Substitutions in a minibinder against a Parabacteroides lipocalin-domain protein

A phenylalanine in a loop crowded with aromatic side chains marks this site on the target, a lipocalin/cytosolic fatty-acid binding domain-containing protein from Parabacteroides. Every structure and binding outcome here is a computed prediction, with nothing measured.

Target sequence: MNLKLTIFTYILLMNTSCIQRDIDKTTIKTIDIDKYMGKWFEIARIDHRFEHNLVGVTAQYTKLPNGKIQVINSGYWNDFSGDFKTAKGVAKITNASEPGKLKVSFFLWFYAEYNIMELDSKNYSYALIGSNTSEYLWILSRTPQLPEETIRLLLNKAEQRGYDISIVKRIKQKE

Starting binder, 78 residues: QSPRLKVTYDPETGTVTITAEDDDDVFVYELSLEQARALAEALSQFLKDHADDDDLSEDTFNEKMAFIAYEVLFRLSN

A model of the two together, with the target as the first chain:
Amino acid sequence: MNLKLTIFTYILLMNTSCIQRDIDKTTIKTIDIDKYMGKWFEIARIDHRFEHNLVGVTAQYTKLPNGKIQVINSGYWNDFSGDFKTAKGVAKITNASEPGKLKVSFFLWFYAEYNIMELDSKNYSYALIGSNTSEYLWILSRTPQLPEETIRLLLNKAEQRGYDISIVKRIKQKE
Amino acid sequence: QSPRLKVTYDPETGTVTITAEDDDDVFVYELSLEQARALAEALSQFLKDHADDDDLSEDTFNEKMAFIAYEVLFRLSN
Repeated sequence: MNLKLTIFTYILLMNTSCIQRDIDKTTIKTIDIDKYMGKWFEIARIDHRFEHNLVGVTAQYTKLPNGKIQVINSGYWNDFSGDFKTAKGVAKITNASEPGKLKVSFFLWFYAEYNIMELDSKNYSYALIGSNTSEYLWILSRTPQLPEETIRLLLNKAEQRGYDISIVKRIKQKE
Repeated sequence: QSPRLKVTYDPETGTVTITAEDDDDVFVYELSLEQARALAEALSQFLKDHADDDDLSEDTFNEKMAFIAYEVLFRLSN
């Protein structure tokens, strides 16, 4: 028996269990998708290793004739005098029994989950969004500012779901 | 029944066009040459970095690929 292989296997198993966070990705049970369309301001996100220099980040969702959703994300590099940036993608509902779970792609068939985990069911004024893993989380708002009490409530819900809210970054928006 | 992929370049406009088809979907992407280069490099680097990562699930892989593409295309837009 090769001792080096045994030690390597043990180390690999330990690393696997340390990497993954268990999160509650359950989505809202009902949604009026037409009310969800339109413009959303990004208020906060988990931002591990990319695009930490964008401000004024917004998302525009528009239903397409084929039943899919056009996604246009926009923002400014470094500050509001910086370069205006955009990214285009497509989203779809994959299972009608889970209307709060979508998939989004910005290139080819590489889809990430778009999980609407919390939503203001009365006014559609805020949402808490997750993806496949604990590495991605967003707070979206219809207005560029969201009351601090509401942000704290959404962060508490994210923490109860298993997200690490200590690494959530607030995104600057125009007043 | 394999996905069909066509990549063309128009030097007059500087546009790389990627057309991809599968059974249910047709995707068309128009990229600047800078975007196309950066996307190829970022995806290749991701694959290199995870060449020996046995715990990379299909769900995590798809998530990473989606957001790598998102960040590159977003950052290099305009």

That phenylalanine is F107, in the target's F106–Y111 loop. The binder meets the loop with its strands and both helices, and its second helix also lies across neighboring target strands. Each mutant is compared with the template, the best design up to that point.

Y29F+F67M changes a third-strand tyrosine that touches target F107 and L108, hydrogen bonding to the L108 backbone, and a second-helix phenylalanine resting against target A112, S131, Y136 and W138. Computed binding is essentially unchanged, and the template stays. F29 keeps the nonpolar contacts without the hydrogen bond, and M67 still reaches Y136 and W138, which may be enough.

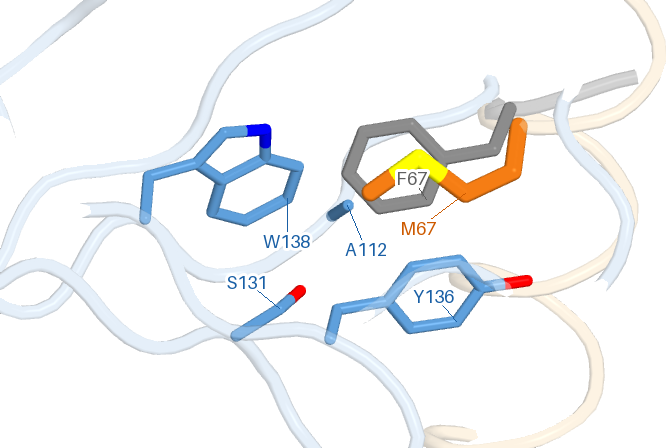
F67M beside target A112, S131, Y136 and W138, with the old side chain gray, the new one orange and target residues blue. The close-ups each come from a single predicted structure, whose polar contacts are dashed; the text goes by what most predictions agree on, which may be fewer bonds.

F74I replaces a second-helix ring lying against target L54, N73, S74 and K85 through A87. It is predicted to improve binding and becomes the template. Isoleucine keeps these partners except S74, while binder L43 gains contact with target F107. A compact hydrophobe may let the helix settle better.

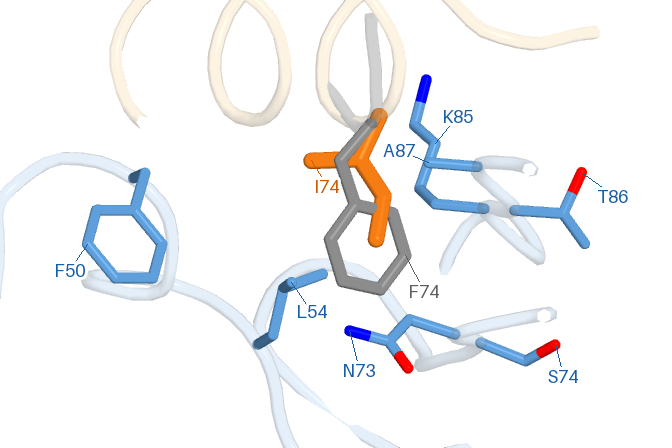
F74I with target L54, N73, S74, K85, T86 and A87.

A66Y+F67I alters second-helix neighbors: both touch target A112, and F67 also meets S131, Y136 and W138. The mutant scores below the template and is dropped. Y66 reaches target S105 and F106, but I67 trades its whole patch for target H48, and binder D59 loses its hydrogen bond to target N132. Either added bulk at 66 or lost aromatic contact at 67 could be responsible.

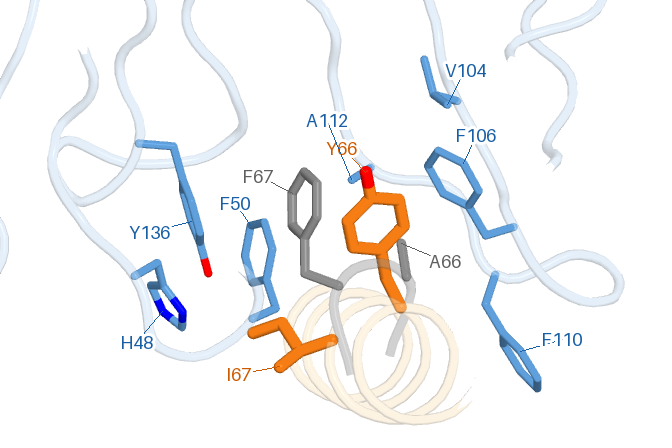
A66Y+F67I with target H48, F106, F110, A112 and Y136.

F27N removes a third-strand ring that only grazes target K68. Computed binding goes up, and N27 is carried forward. The asparagine has no stable partner in this model, though binder E71 now touches target E51. Possibly a small polar group suits the lysine's surroundings better than an underused ring.

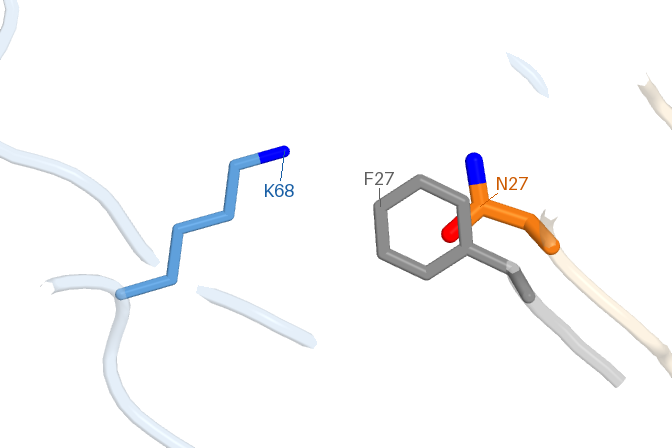
F27N near target K68.

Y70Q takes out a second-helix tyrosine that hydrogen bonds to target N73 and leans on A87 and F106. It is expected to hurt, so Y70 stays. Of those partners glutamine retains only F106, the binder repositions, and its A66 leaves target F110. Losing the N73 bond along with the ring may unsettle this template.

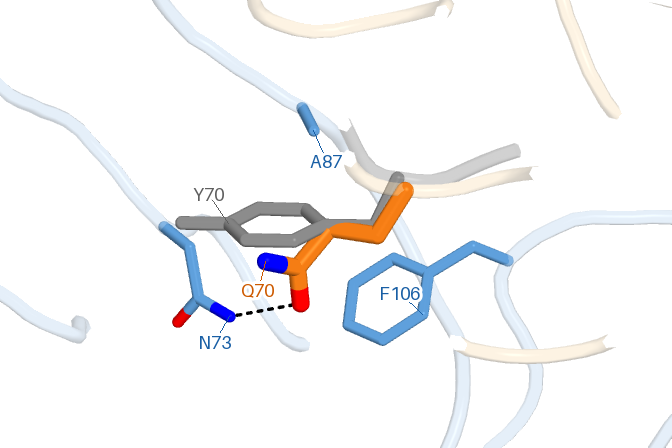
Y70Q with target N73, A87 and F106.

P3R changes a first-strand proline resting on target W109. The mutant scores above the template and replaces it. Arginine touches the same tryptophan, and binder E71 is no longer close to the similarly charged target E51. Relief of that repulsion, or a favorable meeting of cation and aromatic ring, could explain the gain.

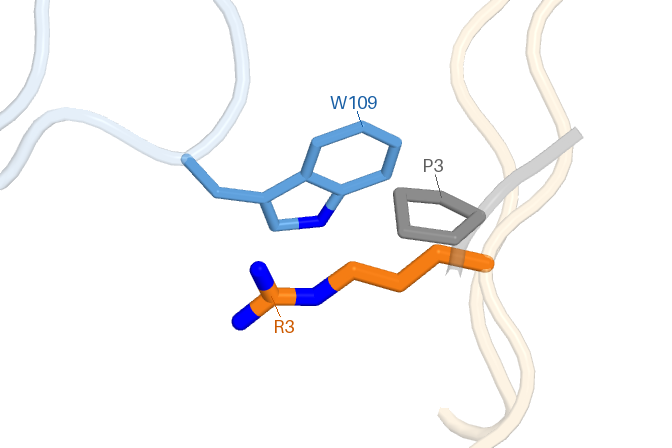
P3R beside target W109.

N62S shortens a second-helix residue in marginal contact with target Y111. Predicted binding holds level, and the substitution is left behind. Serine hydrogen bonds to the Y111 backbone and binder Y70 to target E51, but such bonds may only replace ones made with water.

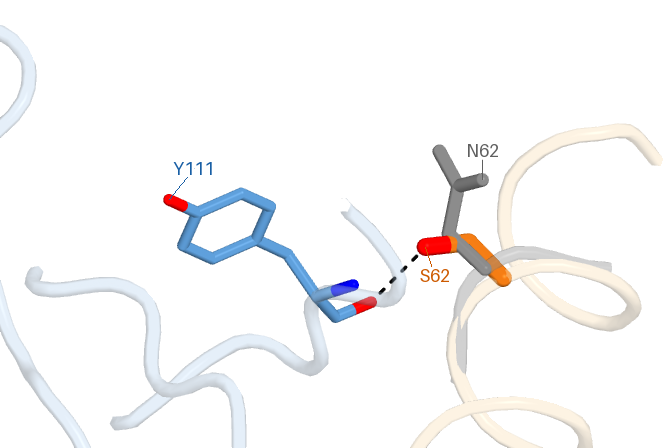
N62S beside target Y111.

R75E reverses the charge of a second-helix residue that lies against target W77 and bonds through its backbone to target K85. The prediction hardly moves, and R75 remains. Glutamate makes both contacts, suggesting that neither depends on charge.

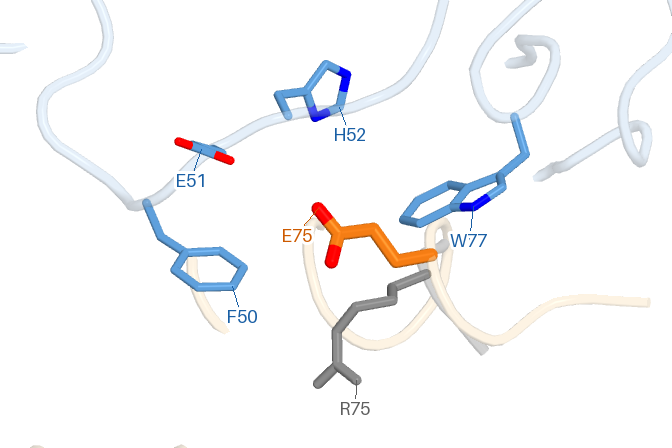
R75E with target E51, H52 and W77.

K64H+E71D, both in the second helix, replaces a lysine salt-bridged to target E135 and a glutamate that brushes target H52. The pair scores level with the template and is not kept. H64 gives up the salt bridge, while D71 hydrogen bonds to H52 and touches target F50. The loss and gain may cancel, or both may be minor.

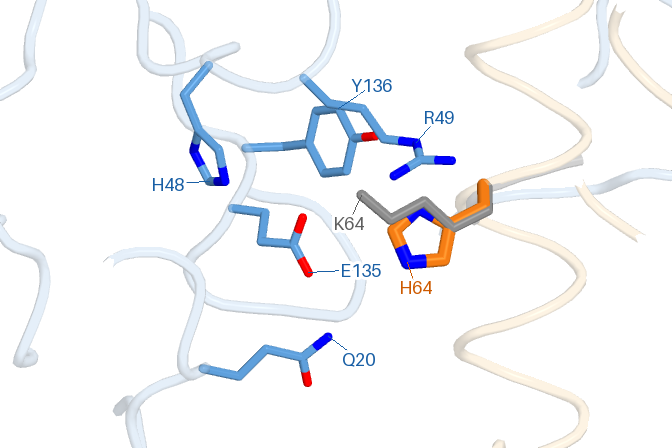
K64H with target Q20, R49, E135 and Y136.

M65Y puts a ring in place of a second-helix methionine touching target F110. No change in binding is predicted, and M65 stays. Tyrosine also meets F110, but the binder moves, parting its L43 from target F107 and its D59 from target N132. The extra bulk seems to be accommodated without benefit.

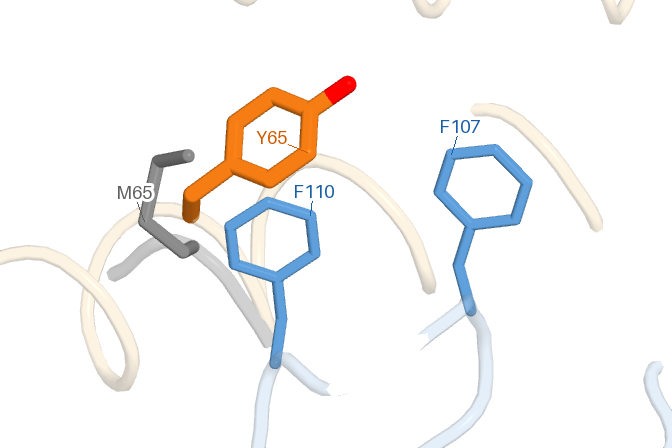
M65Y with target F107 and F110.

E21K+E63S changes a second-strand glutamate at the fringe of target W109 and a second-helix glutamate that hydrogen bonds to target S131, N132 and T133 and touches Y136. Computed binding goes down, and the pair is discarded. K21 stays peripheral, S63 touches target A112 and N132 without those bonds, and the binder sits differently. The lost network is the likelier cause, although the two substitutions are not separated.

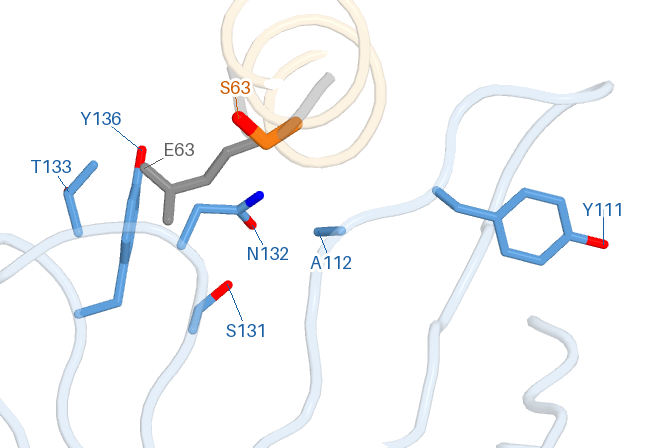
E63S with target A112, S131, N132, T133 and Y136.

L31Y+A66T replaces a third-strand leucine that just reaches target F107 and a second-helix alanine against target F110 and A112. The pair is expected to help and joins the template. Y31 lies against F107 and hydrogen bonds to the target F106 backbone. T66 touches target V104, F106 and A112 and bonds to the F110 and A112 backbones. Both combine nonpolar surface with a hydroxyl, which plausibly suits a greasy loop with available backbone groups, but neither can take sole credit.

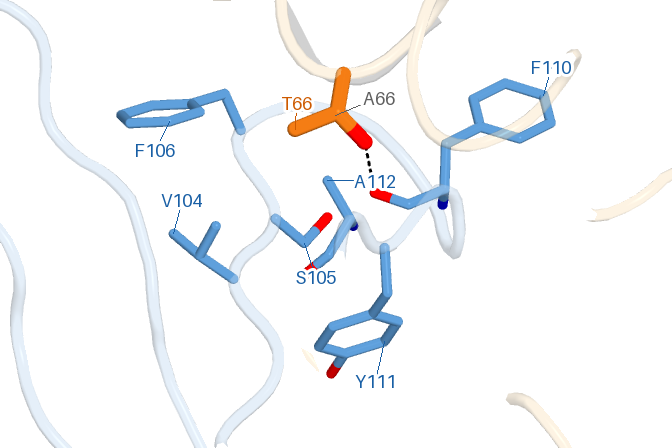
A66T with target V104, F106, F110 and A112.

R75E returns on this template, where the arginine still touches target W77 and makes its backbone bond to target K85. Computed binding is flat, so arginine is retained. Both contacts survive, and binder E71 is no longer near the acidic target D47. Charge at 75 again appears unimportant.

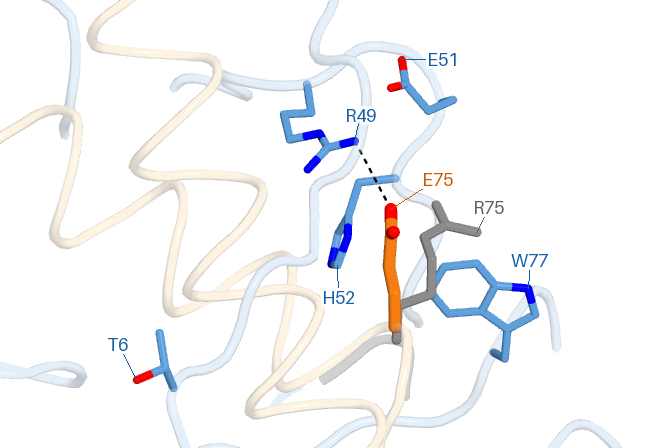
R75E with target R49, E51, H52 and W77.

Y29F alone removes a hydroxyl from a residue now touching target F106 through L108 and hydrogen bonding to target S105 and the L108 backbone. It is expected neither to help nor to hurt, and Y29 stays. F29 keeps the ring contacts and adds target V90, while binder N27 picks up a bond to the L108 backbone, perhaps compensating.

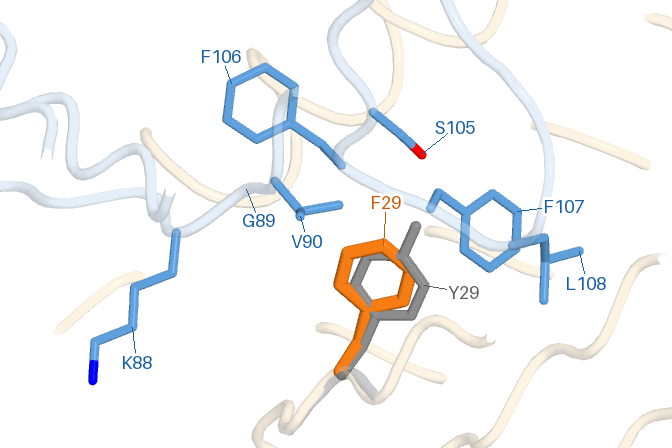
Y29F with target V90, S105, F106, F107 and L108.

A20G strips the second-strand methyl group that meets target L108 and W109. The mutant scores about the same and is set aside. Glycine has only faint contact with either, so the methyl probably contributes little.

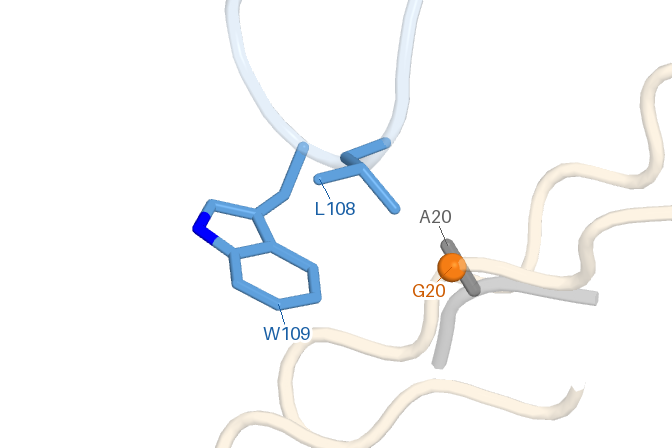
A20G with target L108 and W109.

N27W replaces an asparagine that by now hydrogen bonds to target K68 and Y111 and touches V90. It is predicted to impair binding severely and is rejected. Tryptophan contacts V90, W109 and Y111 and keeps a bond to Y111, but the K68 bond disappears. Binder D25, L43 and T66 also lose contact with target Y111, F110 and V104, respectively. Together with F27N, this suggests that a large ring here interferes with the surrounding fit.

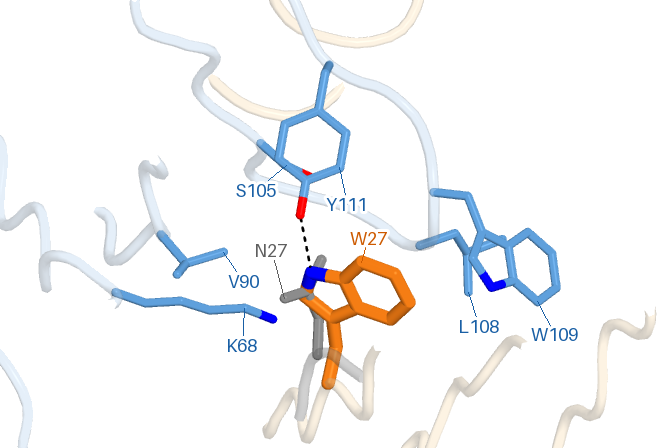
N27W with target K68, V90, W109 and Y111.

R4S shortens a first-strand arginine that skims target W109. Computed binding stays where it is, as does the template. Serine is equally remote, consistent with a position at the interface's edge.

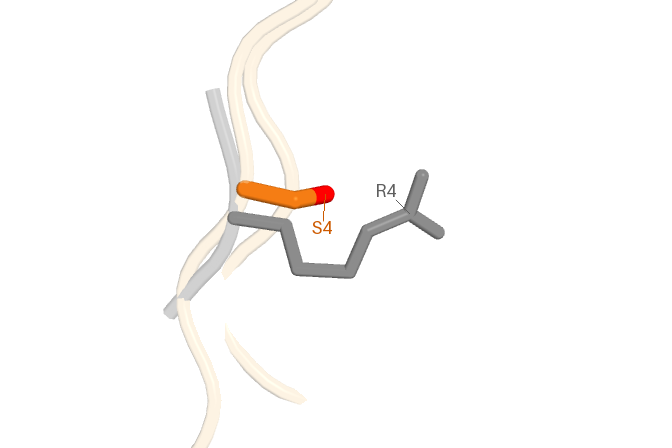
R4S, with no target residue close enough to draw.

Y70Q is tested again, with the tyrosine now touching target N73, A87 and F106 but making no hydrogen bond to N73. This time the mutant scores alongside the template, which is kept. Glutamine holds on to F106 and supplies an N73 bond. It gains a bond here where earlier it lost one, which may explain the different outcomes.

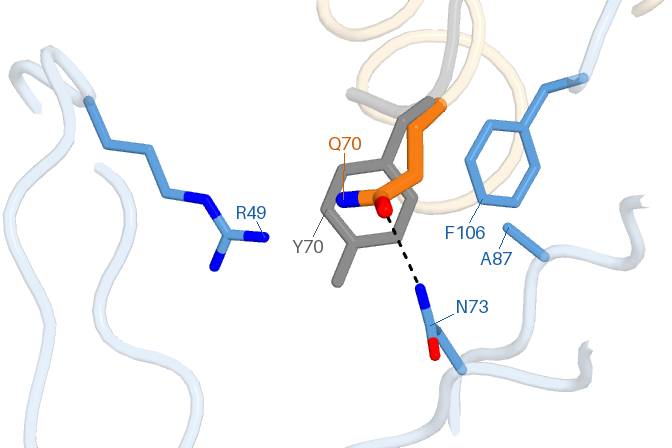
Y70Q with target N73, A87 and F106.

The best design carries P3R+F27N+L31Y+A66T+F74I. It is predicted to bind far better than the starting binder, with a confidently modelled interface.

Final sequence: QSRRLKVTYDPETGTVTITAEDDDDVNVYEYSLEQARALAEALSQFLKDHADDDDLSEDTFNEKMTFIAYEVLIRLSN

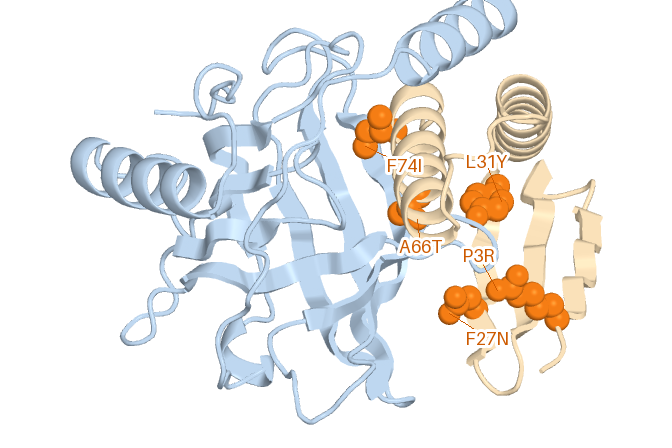
The final complex, with the target pale blue, the binder pale orange and side chains that differ from the start as orange spheres.

The predictions favor a binder that surrounds the target's F106–Y111 loop with hydrophobic side chains, here Y29, Y31, L39, L43, M65 and A69 around target F107, and with R3 against target W109. They favor tyrosine at 31 and threonine at 66, tested only together, which add hydrogen bonds to the target backbone. Binder position 27 does best with a small polar residue near target K68 and Y111, and 74 with a compact hydrophobe over target L54 and K85 through A87.

The models also support keeping binder E63 for its bonds to target S131 through T133, and a ring or long hydrophobe at 67 against target Y136 and W138. Tyrosine is the safer choice at 70, where glutamine's effect depends on the template. Binder positions 4, 20, 62 and 75 tolerate the changes tried. The things to avoid are a large aromatic at 27 above all, then A66Y+F67I, and E63S at least in company with E21K.